The target was a YybH family protein from Aromatoleum evansii, possibly a single domain of it, and the binder was a 113-residue nanobody.

Target sequence: MNKPVYTTALEAEAAFYDALARSDLDAMMQVWSEDDEVVCIHPDGARIVGLRAVHESWRQLFAGGTRLAVSVSQRIVAGNSLLATHNVIEHVALPGDERIAPPMIATNIYASGPRGWKMIMHHASPALETQHAVTHDGPRIVH

Starting nanobody: DVQLQASGGGSVQAGGSLRLSCVASQNVSSFSEVGWYRQVPGSQRERVALIVMFYIFYAGSVEGRFTISRDNAKNSIYLQMNNLKPEDSAVYYCRAVKGRSYWGQGTQVTVSS

Co-folded model of the target and the binder:
Amino acid sequence: MNKPVYTTALEAEAAFYDALARSDLDAMMQVWSEDDEVVCIHPDGARIVGLRAVHESWRQLFAGGTRLAVSVSQRIVAGNSLLATHNVIEHVALPGDERIAPPMIATNIYASGPRGWKMIMHHASPALETQHAVTHDGPRIVH
Amino acid sequence: DVQLQASGGGSVQAGGSLRLSCVASQNVSSFSEVGWYRQVPGSQRERVALIVMFYIFYAGSVEGRFTISRDNAKNSIYLQMNNLKPEDSAVYYCRAVKGRSYWGQGTQVTVSS
């Protein structure tokens, strides 16, 4: 069994959302740093501190084994060679179902360390109705 | 073993509101899914609203009018139904998943024009 080593924050982020989509606890915990104190803030506001607590929180969420269709958009990236901050909009649907859950906004923070890039913080919250405001007649971008 | 008790049904005029409640015999935070379903006699039970992890899904016919929620302190799952229409009349059932599905007894909702 090969343990993944993520060479970029983007690879770590792809692994995070793939694990979420598959309710794959082992894959999820490979994304999180073991060398740093980690924080996970779930959309309900629960602030989970420390790797053991983060592991248990994902274990409980994944217990039902639900498969999701997950994608992200509008990624904003900041950082340097040691630390990366990604802000994304998360889109989640049930597989085979056209209905999409209201989107979430997430800030994900990754650190580069001896074992590659790893997540040190995930903070997600419900997106507000401001996404509907994009139907107003502001400046237009064609294409 | 999980037991679910649904309540809050009743008769209301079109445009009105009702709030359904479903009280669980176990901590609702331990459920991987919770949801509300409804059934009209002679039809199959249809999904109305669902919570999976933190993600909420509604049937298209109720989106924008119904809101599902859970309250861990009261071990309860709610369905707030606003702007009710005659076609919303049905027996409503709550469902929770913890390894397997558990169903509450139904509560009748009747919306008159």

The site combined a helical stretch of the target (Q60 to A63) and the following loop (G64, T66) with strand residues such as H42, L68, V92 and M104 and their neighboring loops. The starting nanobody engaged it mainly through CDR2. Residues are numbered sequentially along each chain, not by an antibody scheme. All structures and all gains or losses in binding were computed, and none was checked by measurement.

Step 1, S32K/F57L, ranked worse than the starting design, which remained the running best. In CDR1, S32 had rested against target G64, whereas the lysine lay against Q60. In CDR2, the smaller L57 kept target V92, A93, L94 and A101 but lost I100, and binder Y58 lost its backbone hydrogen bond to target R99. Either change could have been responsible.

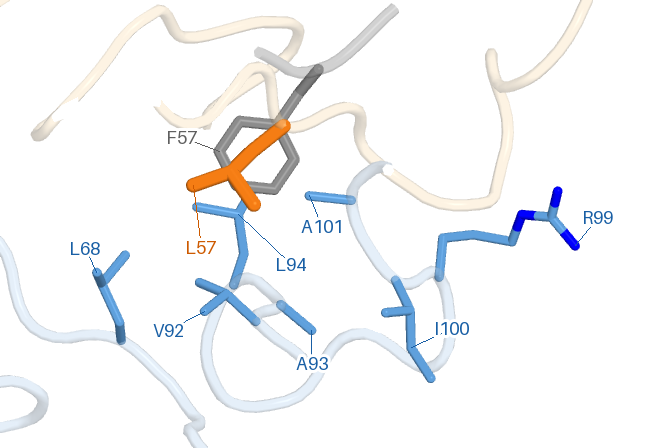
F57L beside target V92, A93, L94, I100 and A101, with the old side chain in gray, the new one in orange and target residues in blue. Dashes in these pictures mark polar contacts in a single prediction; the text counts only contacts that most of the models share.

Step 2, Y55R/G99E, was expected to enhance affinity and became the running best. In CDR2, R55 gave up the tyrosine's contact with target L68 but kept V92, A101 and M104 and added a salt bridge to E90. Arginine plausibly suited this spot because its long stem can lie along nonpolar residues while its tip reaches an acid. Binder S32 also gained contact with target L61 and a hydrogen bond to the G64 backbone. Position 99 in CDR3 had no lasting target contact before or after, and its share in the gain was unknown.

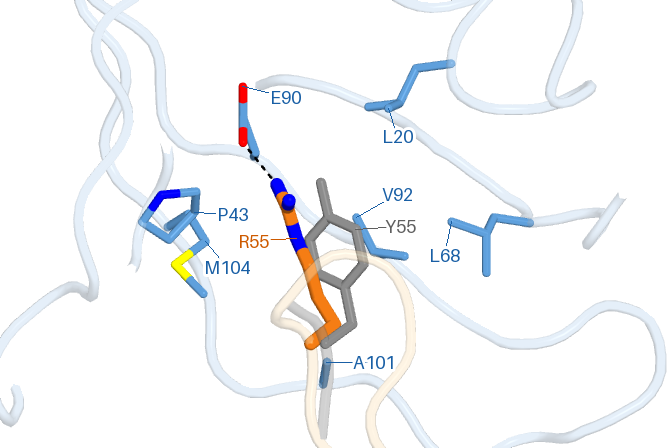
Y55R with target L68, E90, V92, A101 and M104.

Step 3, F54I, ranked far lower than the running best. The isoleucine in CDR2 met the same target residues as the phenylalanine: H42, P43, D44 and L61. Elsewhere, binder M53 gained target L61, while L50 lost L94 and R55 lost A101. These shifts hardly explained so large a drop, but a flat aromatic ring may have fitted against the histidine and proline better than a branched chain.

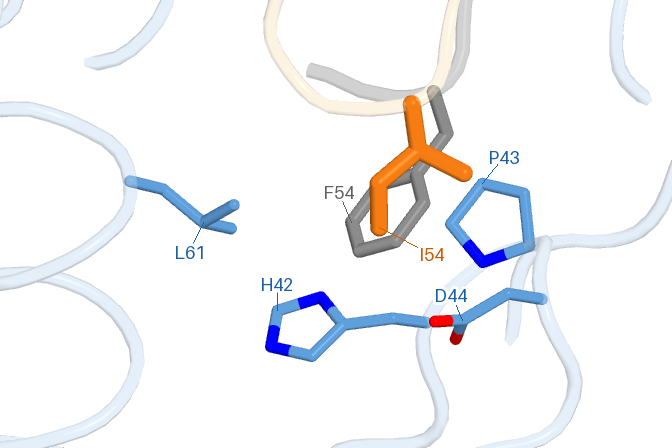
F54I with target H42, P43, D44 and L61.

In step 4, V52P ranked far worse, and the variant could not be placed on the target with confidence. V52 had lain against target T66. Proline restricts the backbone and removes an amide hydrogen, so it may have distorted CDR2, though no reliable structure was available to show this.

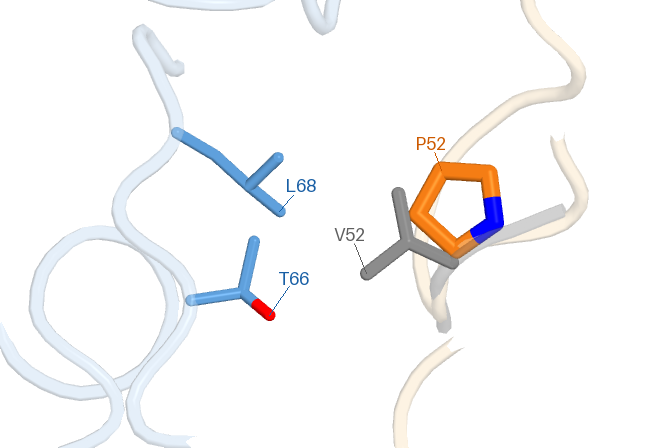
V52P near target T66 and L68, with the variant laid onto the earlier design's pose.

Step 5, S29G/F57I, was expected to reduce affinity. S29 in CDR1 had only grazed target Q60, and glycine made no persistent contact. I57 held on to target L94 and A101 but lost V92 and A93. Reduced coverage of this nonpolar patch was a likely cost, although added flexibility from the glycine could also have contributed.

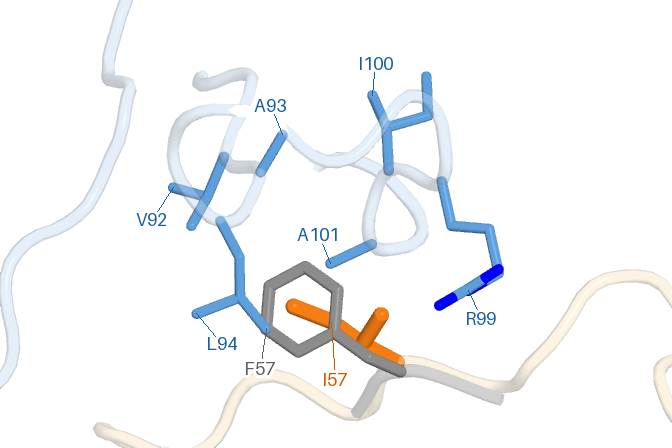
F57I with target V92, A93, L94 and A101.

Step 6, S32R/F57I, ranked much lower. R32 still touched target L61, but traded the serine's hydrogen bond to the G64 backbone for packing and a hydrogen bond with Q60. I57 retained only L94. The salt bridge from binder framework residue R47 to target D97 also disappeared, as did the contact of binder L50 with L94. Both changes removed interactions, so the loss could not be assigned to either alone.

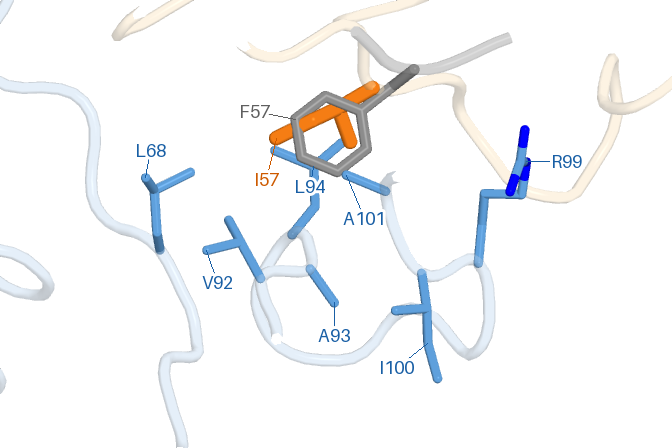
F57I with target V92, A93, L94 and A101.

Step 7, S29T/S30M, ranked about level with the running best and was not kept. Both CDR1 positions merely brushed target Q60 before and after, so the larger side chains apparently found little to engage. Binder S32 lost its hydrogen bond to the target G64 backbone and L50 lost L94, without an evident net cost.

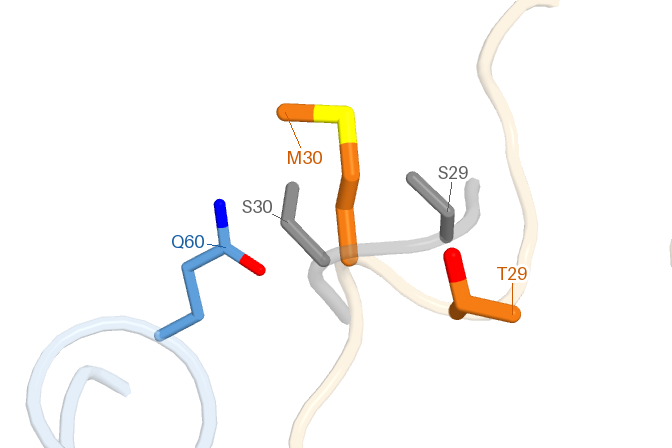
S29T and S30M near target Q60.

In step 8, M53I ranked higher and was carried forward. The methionine in CDR2 had contacted target F62 and L68, while the isoleucine in this model contacted only F62. The gains lay elsewhere. Binder S32 exchanged packing against target L61 for hydrogen bonds to the Q60 and L61 backbones, and K98 in CDR3 formed a backbone-to-backbone hydrogen bond with target G64, although L50 lost L94. The shorter, stiffer side chain may have let the neighboring loops settle against the end of the target helix.

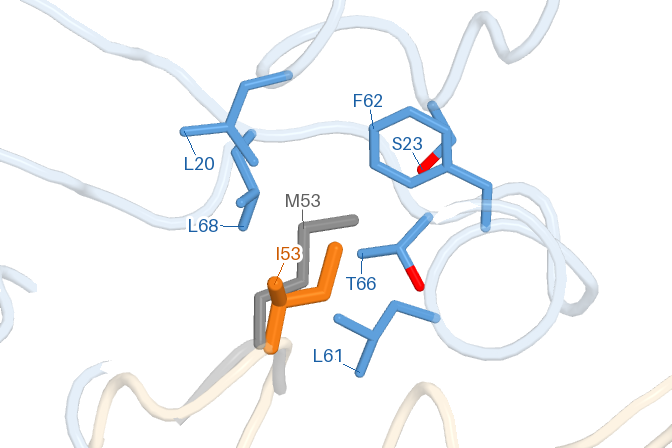
M53I with target L61, F62, T66 and L68.

Step 9, F54G, was expected to reduce affinity sharply. Without the ring, position 54 lost target H42 and D44 and barely reached P43 and L61. The binder shifted, bringing its R47 and L50 against target L94 and its I53 against L61. It lost the hydrogen bonds from S32 to target L61 and from K98 to G64, along with the R55 contact with A101. Together with F54I, this suggested that the ring both filled its site and helped position the binder.

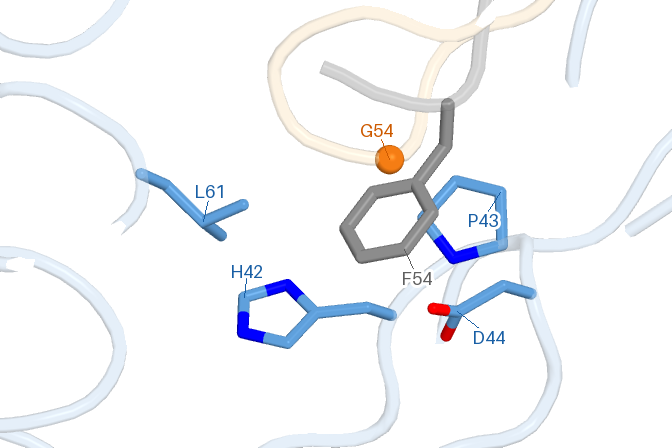
F54G with target H42, P43, D44 and L61.

Step 10, R55Q, ranked far worse. Glutamine preserved the contacts with target V92, A101 and M104 but, being neutral, could not form the salt bridge to E90. Because the packing partners stayed the same, this single change pointed to the charge pair as a major contribution of R55.

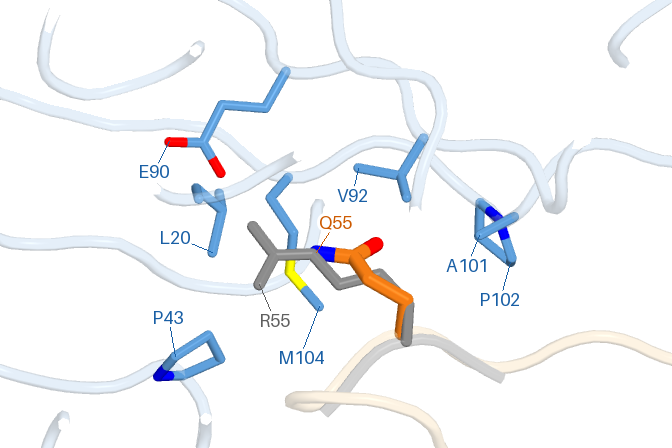
R55Q with target E90, V92, A101 and M104.

Step 11, V97L, ranked better and became the running best. In CDR3, the valine had scarcely reached target G64, whereas the longer leucine lay against it. Glycine leaves its backbone exposed, and the extra reach probably let a nonpolar side chain cover that surface. Binder V52 gained contact with target L94 and Y58 hydrogen-bonded through its backbone to target R99, while S32 lost its bond to Q60.

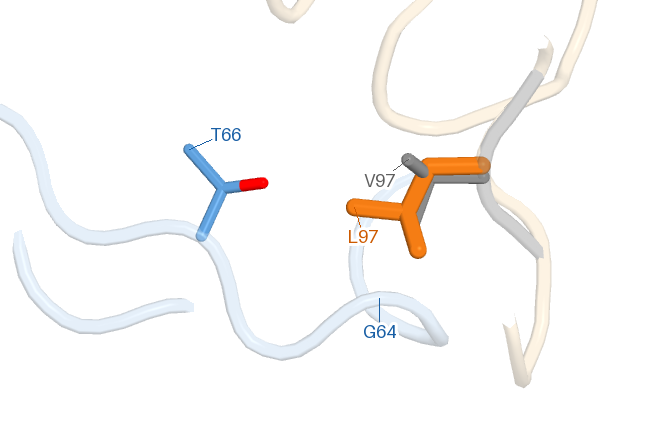
V97L with target G64 and T66.

In step 12, L97E/E99P ranked far lower. E97 no longer held against target G64, consistent with a charged group preferring solvent. P99 made only glancing contact with target A63 and G64, much as the glutamate had with A63, but may have constrained CDR3. Binder S30 lost target Q60, S32 lost its hydrogen bond to L61, and V52 lost L94. The two changes were not tested separately.

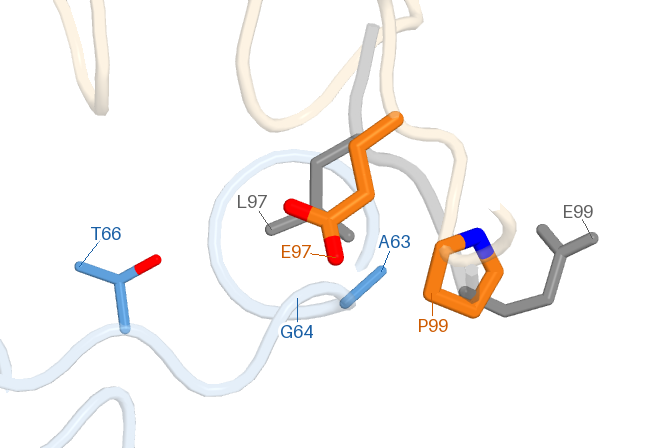
L97E and E99P with target A63, G64 and T66.

Step 13, S32L/I53M, was expected to reduce affinity greatly. Leucine, lacking a hydroxyl, replaced the serine's hydrogen bonds to the target L61 and G64 backbones with a contact to A63. M53 kept target F62 but lost L68, which I53 touched in the running best. Binder S30 lost Q60, V52 lost L94, and K98 lost its backbone bond to G64. Methionine had already ranked below isoleucine here, and the missing serine bonds probably added to the cost.

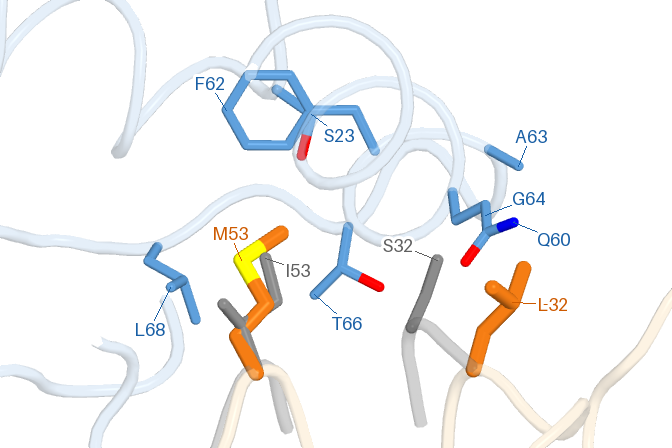
I53M and S32L with target F62, A63, G64 and L68.

Step 14, L50Q/E99R, ranked much worse. Position 50 in CDR2 stayed at the fringe of target L94. The arginine at binder position 99, however, placed a positive charge near target R59, where repulsion was plausible. Binder N72 gained a hydrogen bond to target D44, but V52 lost L94 and Y58 lost its backbone bond to target R99. An effect of the polar Q50 on the CDR2 loop could not be excluded.

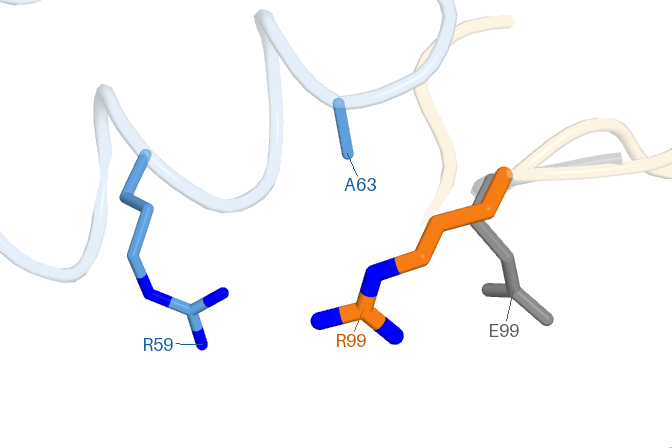
E99R with target R59 and A63.

Step 15, I53G/E99G, ranked far below the running best. G53 lost target F62 and L68 and only skimmed L61, while G99 lost the glutamate's faint contact with A63. Binder S30 again lost Q60, S32 its bond to L61, and V52 its contact with L94. Removing the nonpolar side chain at 53 was the likelier cause, although both glycines could have loosened their loops.

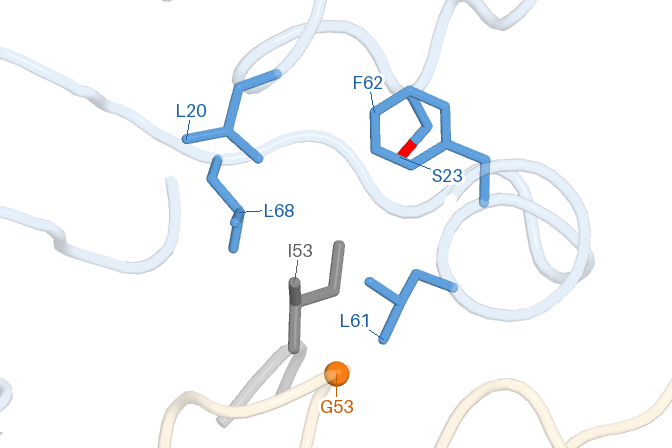
I53G with target L61, F62 and L68.

The best design overall was the one from step 11, carrying M53I/Y55R/V97L/G99E. It ranked far better than the starting nanobody, and its interface was predicted with confidence.

Final sequence: DVQLQASGGGSVQAGGSLRLSCVASQNVSSFSEVGWYRQVPGSQRERVALIVIFRIFYAGSVEGRFTISRDNAKNSIYLQMNNLKPEDSAVYYCRALKERSYWGQGTQVTVSS

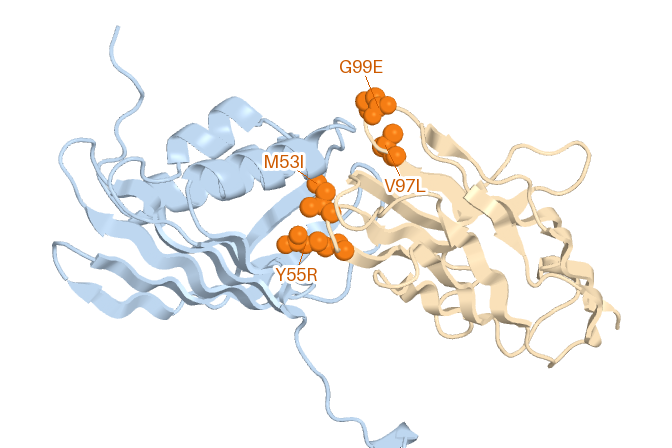
The final complex, with the target in pale blue, the binder in pale orange and side chains that differ from the start as orange spheres.

Overall, the predictions favored a binder anchored by CDR2: a branched nonpolar I53 against target F62 and L68, an aromatic F54 against H42, P43, D44 and L61, and a positive R55 that paired with E90 while lying along V92, A101 and M104. They also favored keeping V52 and, on evidence from combined changes only, F57 over the target patch around V92 and L94. At the end of the target helix, the preferred design used a small hydrogen-bonding S32 for the L61 and G64 backbones, with a nonpolar L97 and the K98 backbone meeting G64. Binder S30 and E33 added hydrogen bonds to target Q60 and T66, though positions 29 and 30 had tolerated an earlier substitution.

The predictions argued against proline at binder position 52, loss of the ring at 54 and glutamine in place of the charge at 55. Less certainly, since each came with a second change, they disfavored bulky residues at 32, glycine at 53, aliphatic residues at 57, an acid at 97, and a positive charge at 99 near target R59.